# Mutating a nanobody against 2-amino-4-hydroxy-6-hydroxymethyldihydropteridine pyrophosphokinase

The target is 2-amino-4-hydroxy-6-hydroxymethyldihydropteridine pyrophosphokinase from an unclassified Candidatus Omnitrophota organism.

Target sequence: MPVCYLGIGSNLGKREKNIKEAIKRINALEETKVIAASGLIETEPIGGPAGQPLFLNGALKIKTKLNAAELLKRLKKIEQELGRVKAARFAARVIDLDILFYGNKIIKRKNLKVPHPRVFMREFVLRPLSELL

Starting nanobody, numbered sequentially along the chain: EVQLAESGGGLVEPGGSLRLSCAASGRISGIVASGWGRQAPGKQRELVATIFRRGGTFYVDSVKGRFTISRDNAKNTVYLQMNSLKPEDTAVYYCNANDVGPGSPDGQSWGQGTQVTVSS

Folding the sequences together gives this model.
């Protein structure tokens, strides 16, 4: 089972609850287990409209037999489901999930790049990730 | 444009050591991570080690404790010290750089590769 590292963040609603729920759903994916989660740090949003709420950001270490494309698909479904639960009120982005590393694989597809070079320039990714490396 | 030049490959006996070098030139100010991948015959290229601009490192499990990645910023050169080499380490080793500068939305450059052969 490849060891994978994910980025996780939330900047709307009950941010810690959103992150805990996302972790629970990731751990429930078939042949997938969350092995460790970093502490959370609070950071300014990058880009987007002024006045956005602050993010809570962390990283996850997981094991999975899902291939990288299927893992991405399942993570995006979790994002949509968690975002849609509160979307009818005044939703913004409830949860963000990114694949940072997928074992030793190098993947360069239109919608899937692993390792993801732009994510690794950001302190809100590197600090939590360093706790798990 | 970032250009990468690898050197240091060769033939070595099991248990031996090699040090690979990767000199970077061109527009290098946007590099946020550098590292090494490898490709054995008939296999996909795989990640080996990464060093981030801020100094952190990542190693794949198969090389932890045996390989060390380092950087000399004065020479714009990244090194991979490979110790306790095994036949399974035989591959073409490629240097890479992750660049986030303007005009590079994909962000990766790769070198031409250097052959490492571990054989008795």

Nothing here is measured in a laboratory: the structures and the effect of every mutation are computed predictions.

## 1. Position 104

The first candidate changes S to T at position 104, in the nanobody's CDR3, and is predicted to bind worse than the starting design. S104 has no lasting contact with the target, yet with threonine the complex can no longer be modelled with confidence. The branched side chain may restrict the loop, but the contacts offer no explanation.

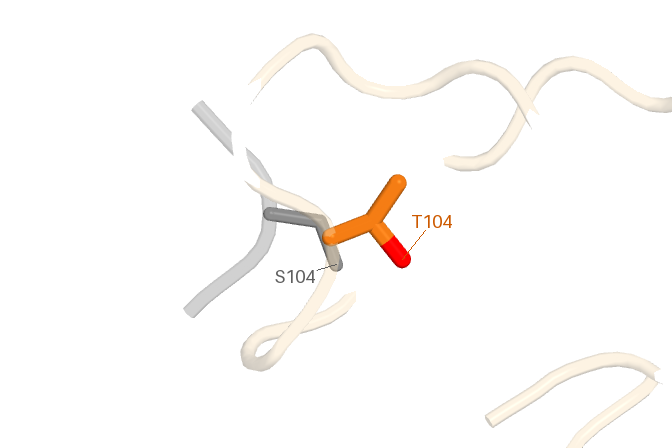
S to T at position 104, with no target residue near enough to draw; close-ups show old side chains in gray, new ones in orange and target residues in blue. Throughout, dashed lines are the polar contacts of just the one model drawn; some don't hold up in repeat predictions, and the text doesn't count them.

## 2. Position 106

Mutating D to Y at position 106, also in CDR3, gives a predicted loss. The aspartate forms a salt bridge with target K113, which a neutral tyrosine cannot reproduce, and the candidate has no reliable placement. Either the missing charge or the bulky ring could be responsible.

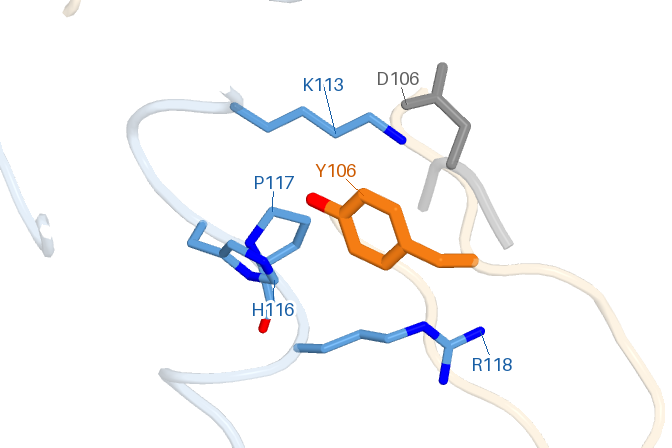
D to Y at position 106, overlaid on the earlier pose, with target K113, H116, P117 and R118.

## 3. Position 105

P to L at position 105 is predicted to be damaging. This CDR3 proline only grazes target K113, and with leucine the binding mode becomes uncertain. Because proline restricts the backbone, its contribution may lie in shaping the loop.

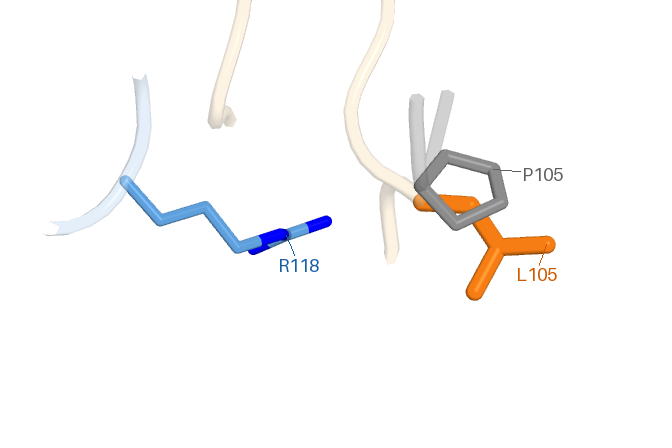
P to L at position 105, overlaid on the earlier pose, near target R118.

## 4. Position 52

With F to Y at position 52, in CDR2, the nanobody is predicted to bind worse. F52 rests against the target's helical residues F120 and L126, whereas the tyrosine variant finds no convincing fit. This nonpolar surface plausibly has little room or polar compensation for an added hydroxyl.

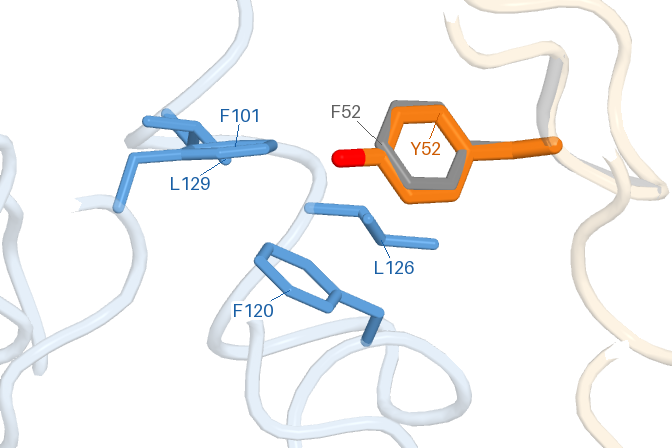
F to Y at position 52, overlaid on the earlier pose, with target F101, F120, L126 and L129.

## 5. Positions 58, 100, 104 and 106

This candidate combines F to I at position 58, V to R at position 100, S to G at position 104 and D to E at position 106, for a predicted loss. In the starting design, F58 of CDR2 lies against target Y5, F101 and L133, while in CDR3 V100 meets target M121 and D106 pairs with target K113.

The candidate cannot be placed reliably. Removing an aromatic ring or putting a charge beside methionine could each be costly, but no single mutation can be blamed. The starting sequence remains the working design.

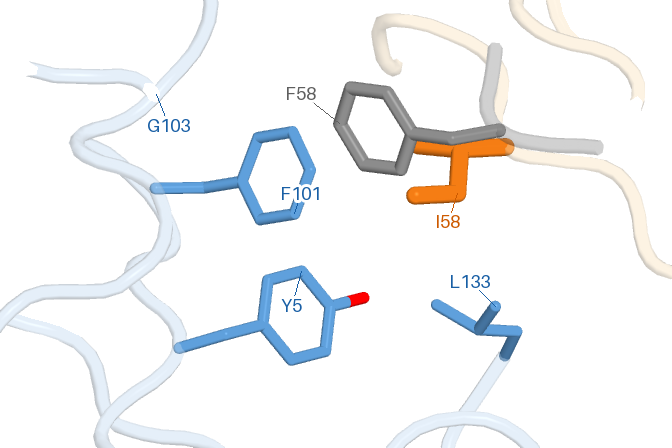
F to I at position 58, with target Y5, F101, G103 and L133.

## 6. Position 98

N to Y at position 98, in CDR3, brings a large predicted gain. The asparagine makes no persistent contact, while the tyrosine just reaches target P115. So light a touch hardly explains the size of the effect, although the ring may help fill space at the interface or steady CDR3. The working design now carries Y98.

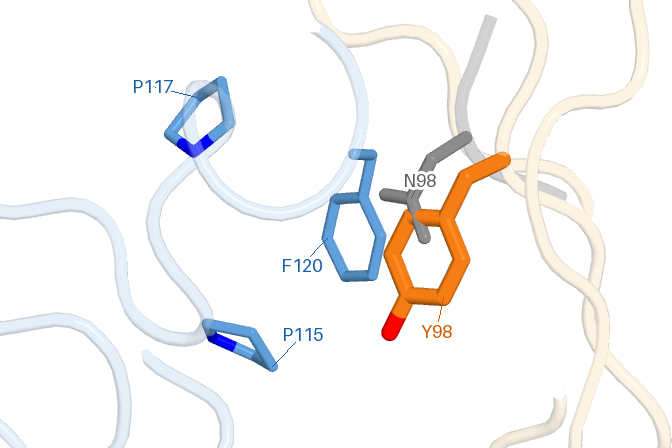
N to Y at position 98, with target P115, P117 and F120.

## 7. Position 98

Changing Y to I at position 98 is predicted to be severely damaging. Where tyrosine brushes target P115, isoleucine leaves the complex without a dependable arrangement. Hydrophobicity alone therefore seems insufficient, and the reach or flat shape of the ring may matter.

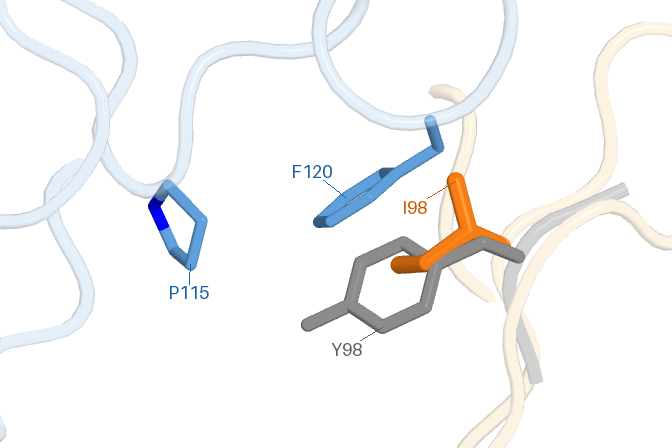
Y to I at position 98, with target P115 and F120.

## 8. Positions 52 and 98

F to Y at position 52, together with Y to A at position 98, produces a large predicted loss. In the working design F52 nestles against target F101, F120 and L126, and Y98 skims target P115. The candidate has no trustworthy binding mode. It both repeats an unfavorable hydroxyl and removes a favorable ring, so the cost cannot be apportioned.

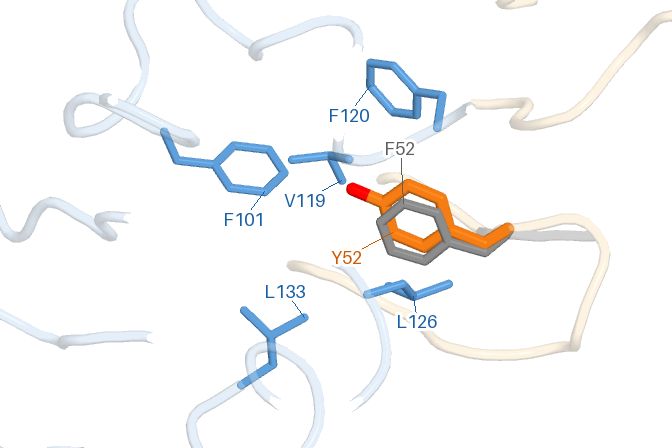
F to Y at position 52, overlaid on the earlier pose, with target F101, V119, F120, L126 and L133.

## 9. Positions 101 and 108

G to D at position 101 and Q to E at position 108, both in CDR3, are together predicted to be advantageous. Nanobody residue 101 has no stable contact in either form. Nanobody Q108 only brushes K108, on a target strand, whereas the similarly sized but negative E108 forms a salt bridge with it. That pairing is the likeliest explanation, though it is not tested alone. Both mutations enter the working design.

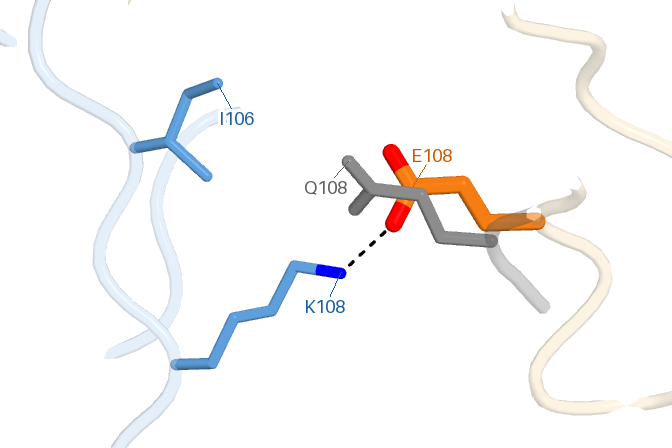
Q to E at nanobody position 108, with target I106 and K108.

## 10. Position 99

D to V at position 99, in CDR3, is predicted to be tolerated, with essentially no change. The aspartate's faint contact with target M121 disappears, as does the salt bridge between nanobody R54 and target E123. Neither appears decisive here, and the working design keeps D99.

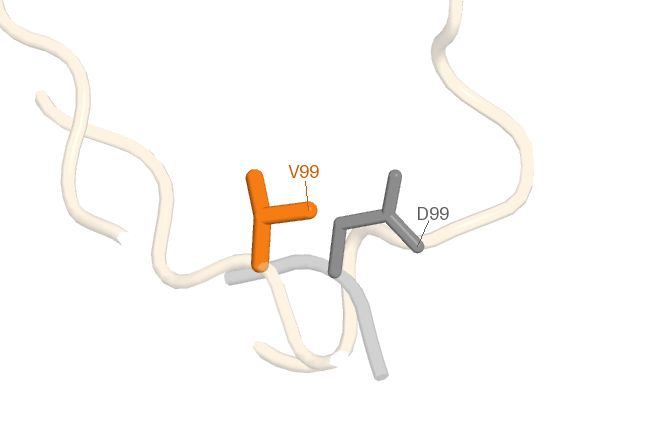
D to V at position 99, with no target residue near enough to draw.

## 11. Position 52

Introduced alone into the current working design, F to Y at position 52 is predicted to bind far worse. F52 now sits against target V119, F120 and L126, and tyrosine again prevents a reliable placement. The gains in CDR3 do not rescue it, which strengthens the inference that this pocket disfavors a hydroxyl.

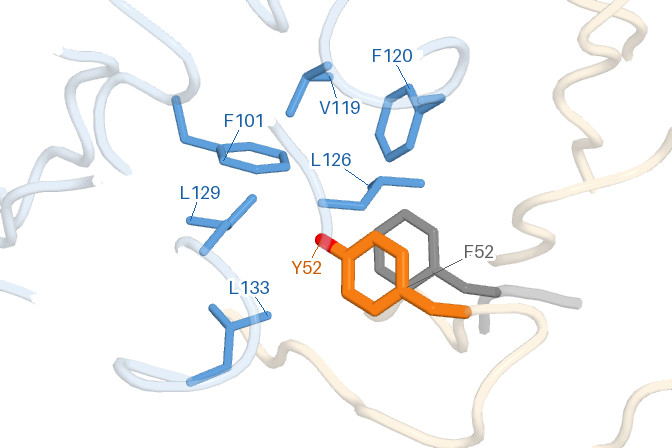
F to Y at position 52, with target F101, V119, F120, L126, L129 and L133.

## 12. Positions 52, 56, 57 and 100

F to L at position 52, G to L at position 56, T to I at position 57 and V to T at position 100 jointly give a predicted gain. L52 keeps the contacts with target V119, F120 and L126, so this pocket apparently needs no aromatic ring. L56 reaches target S130, which glycine did not. I57 still only grazes target L133, and T100, shaped much like valine, stays against target M121.

Elsewhere in the nanobody, R53 comes to rest on target L126, while framework R45 loses contact with target I106. Broader CDR2 coverage of the helical surface may explain the gain, but individual contributions are unresolved. All four mutations are carried forward.

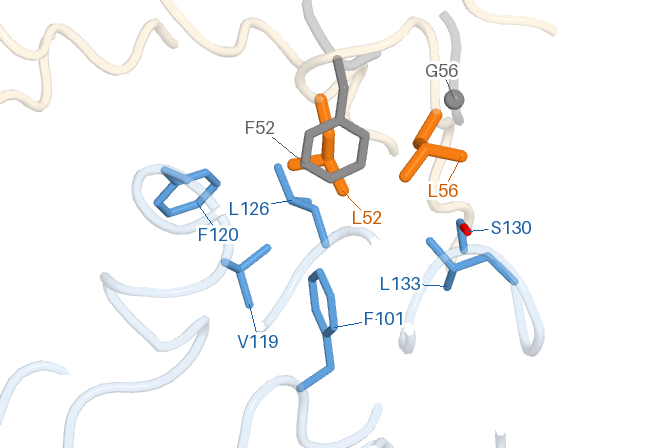
F to L at position 52 and G to L at position 56, with target F101, V119, F120, L126, S130 and L133.

## 13. Positions 53, 54, 56 and 98

A candidate with R to L at position 53, R to K at position 54, L to G at position 56 and Y to V at position 98 shows a large predicted loss. R53 hydrogen-bonds to the backbone of target M121 and lies on target L126, and leucine does neither. K54 keeps the positive charge but only glances off target E123, R54's salt-bridge partner. G56 gives up target S130.

Y98 by now rests on target F120, as does the smaller V98. The damage could come from the thinned CDR2 contacts, the missing ring, or both.

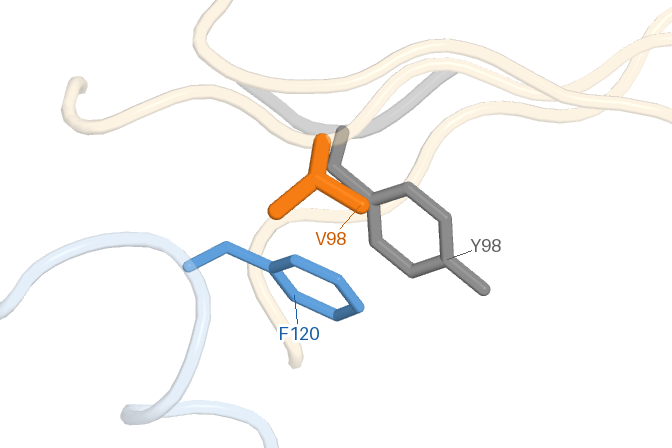
Y to V at position 98, with target F120.

## 14. Position 58

With F to Y at position 58, the nanobody is predicted to bind better. The ring stays against target Y5, F101 and L133, and the new hydroxyl hydrogen-bonds to the backbone of G103 in a target loop. Nanobody R54 also settles against target E123. The same mutation that is damaging at position 52 probably helps here because the hydroxyl finds a partner. Y58 joins the working design.

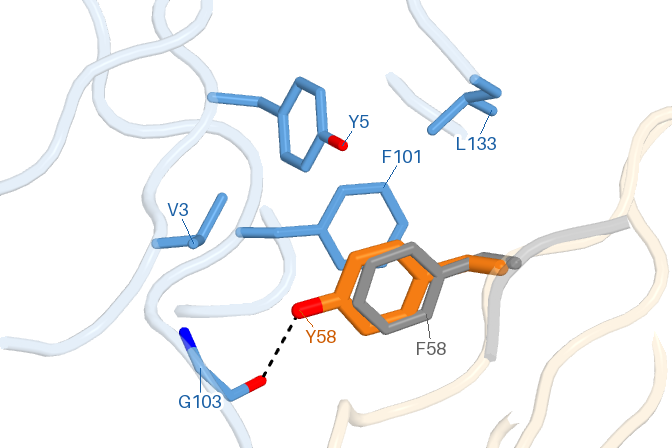
F to Y at position 58, with target V3, Y5, F101, G103 and L133.

## 15. Positions 53, 54, 98 and 106

R to S at position 53, R to N at position 54, Y to H at position 98 and D to I at position 106 are predicted to be tolerated as a group, with no clear change. Both arginines lose their salt bridges with target E123, and the backbone hydrogen bond to target M121 goes too. S53 only skims target F120 and L126, while N54 lies against L126.

H98 keeps a ring on target F120, and I106 of the nanobody joins it there, replacing D106's salt bridge, now with target K108. Nanobody L56 gains target L129, while framework L47 loses target P115. New packing may offset the lost charge pairs. The working design is unchanged.

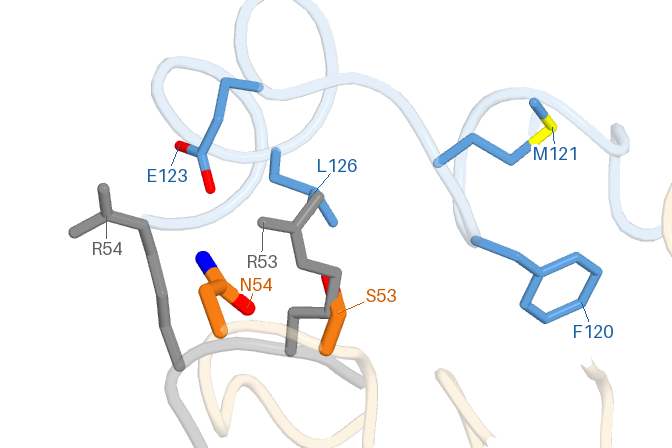
R to S at position 53 and R to N at position 54, with target F120, M121, E123 and L126.

## 16. Positions 52, 56, 58 and 98

L to I at position 52, L to I at position 56, Y to V at position 58 and Y to R at position 98 are together predicted to be damaging. I52 keeps target F120 and L126 but loses V119. V58 keeps target F101 and L133 but gives up Y5 and the hydrogen bond to G103.

I56 adds target L126 to its contact with S130, while nanobody R53 leaves L126, and R98 remains against target F120. The shorter reach at positions 52 and 58 is a plausible cause, though neither is isolated. None of these mutations is kept.

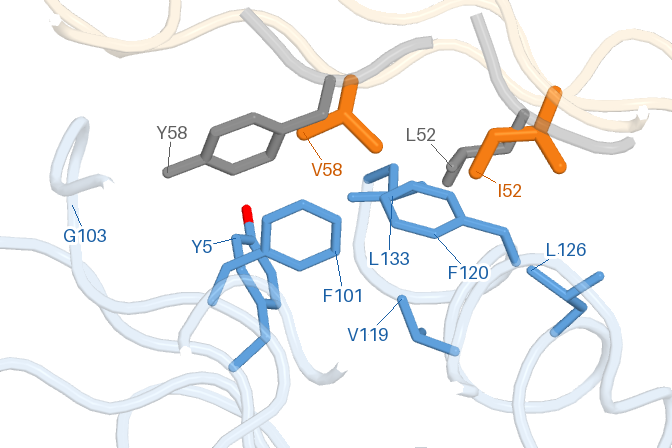
Y to V at position 58 and L to I at position 52, with target Y5, F101, G103, V119, F120, L126 and L133.

## The best design and what the target favors

Candidate 14 is the best overall, with a confidently modelled interface, and is predicted to bind far better than the start. It carries the new residues L52, L56, I57, Y58, Y98, T100, D101 and E108.

Final sequence: EVQLAESGGGLVEPGGSLRLSCAASGRISGIVASGWGRQAPGKQRELVATILRRGLIYYVDSVKGRFTISRDNAKNTVYLQMNSLKPEDTAVYYCNAYDTDPGSPDGESWGQGTQVTVSS

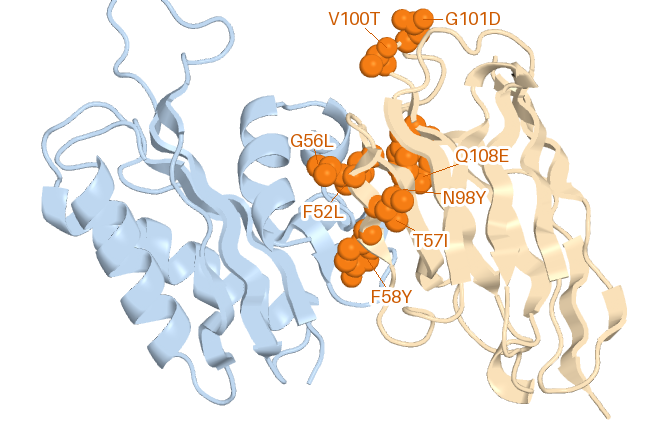
The final complex, with the target in pale blue, the nanobody in pale orange and side chains that differ from the start as orange spheres.

The predictions favor close packing on the target's helical patch of V119, F120 and L126. Nanobody position 52 suits leucine or phenylalanine. Position 98, beside target F120, suits a ring, with tyrosine best supported and histidine tolerated within a group of mutations. Leucine at 56 extends the coverage to target S130, and valine or threonine at 100 meets target M121. At position 58, tyrosine is favored, covering target Y5, F101 and L133 while bonding to the backbone of G103.

Around this core, the predictions support an acidic residue at nanobody position 108 facing target K108. Arginines at 53 and 54 complement target E123, though they appear replaceable when other contacts compensate. Framework residues R45, E46, L47, V60 and W110 cover the target loop containing N104 and I106, but their importance is untested.

The predictions argue against tyrosine at nanobody position 52 and isoleucine at 98. Every candidate with a shorter aliphatic residue at 58 or 98 also shows a predicted loss, although most carry other mutations. CDR3 positions 104 to 106 call for caution, since single mutations there are predicted to be damaging in the starting design even where direct contact is minimal.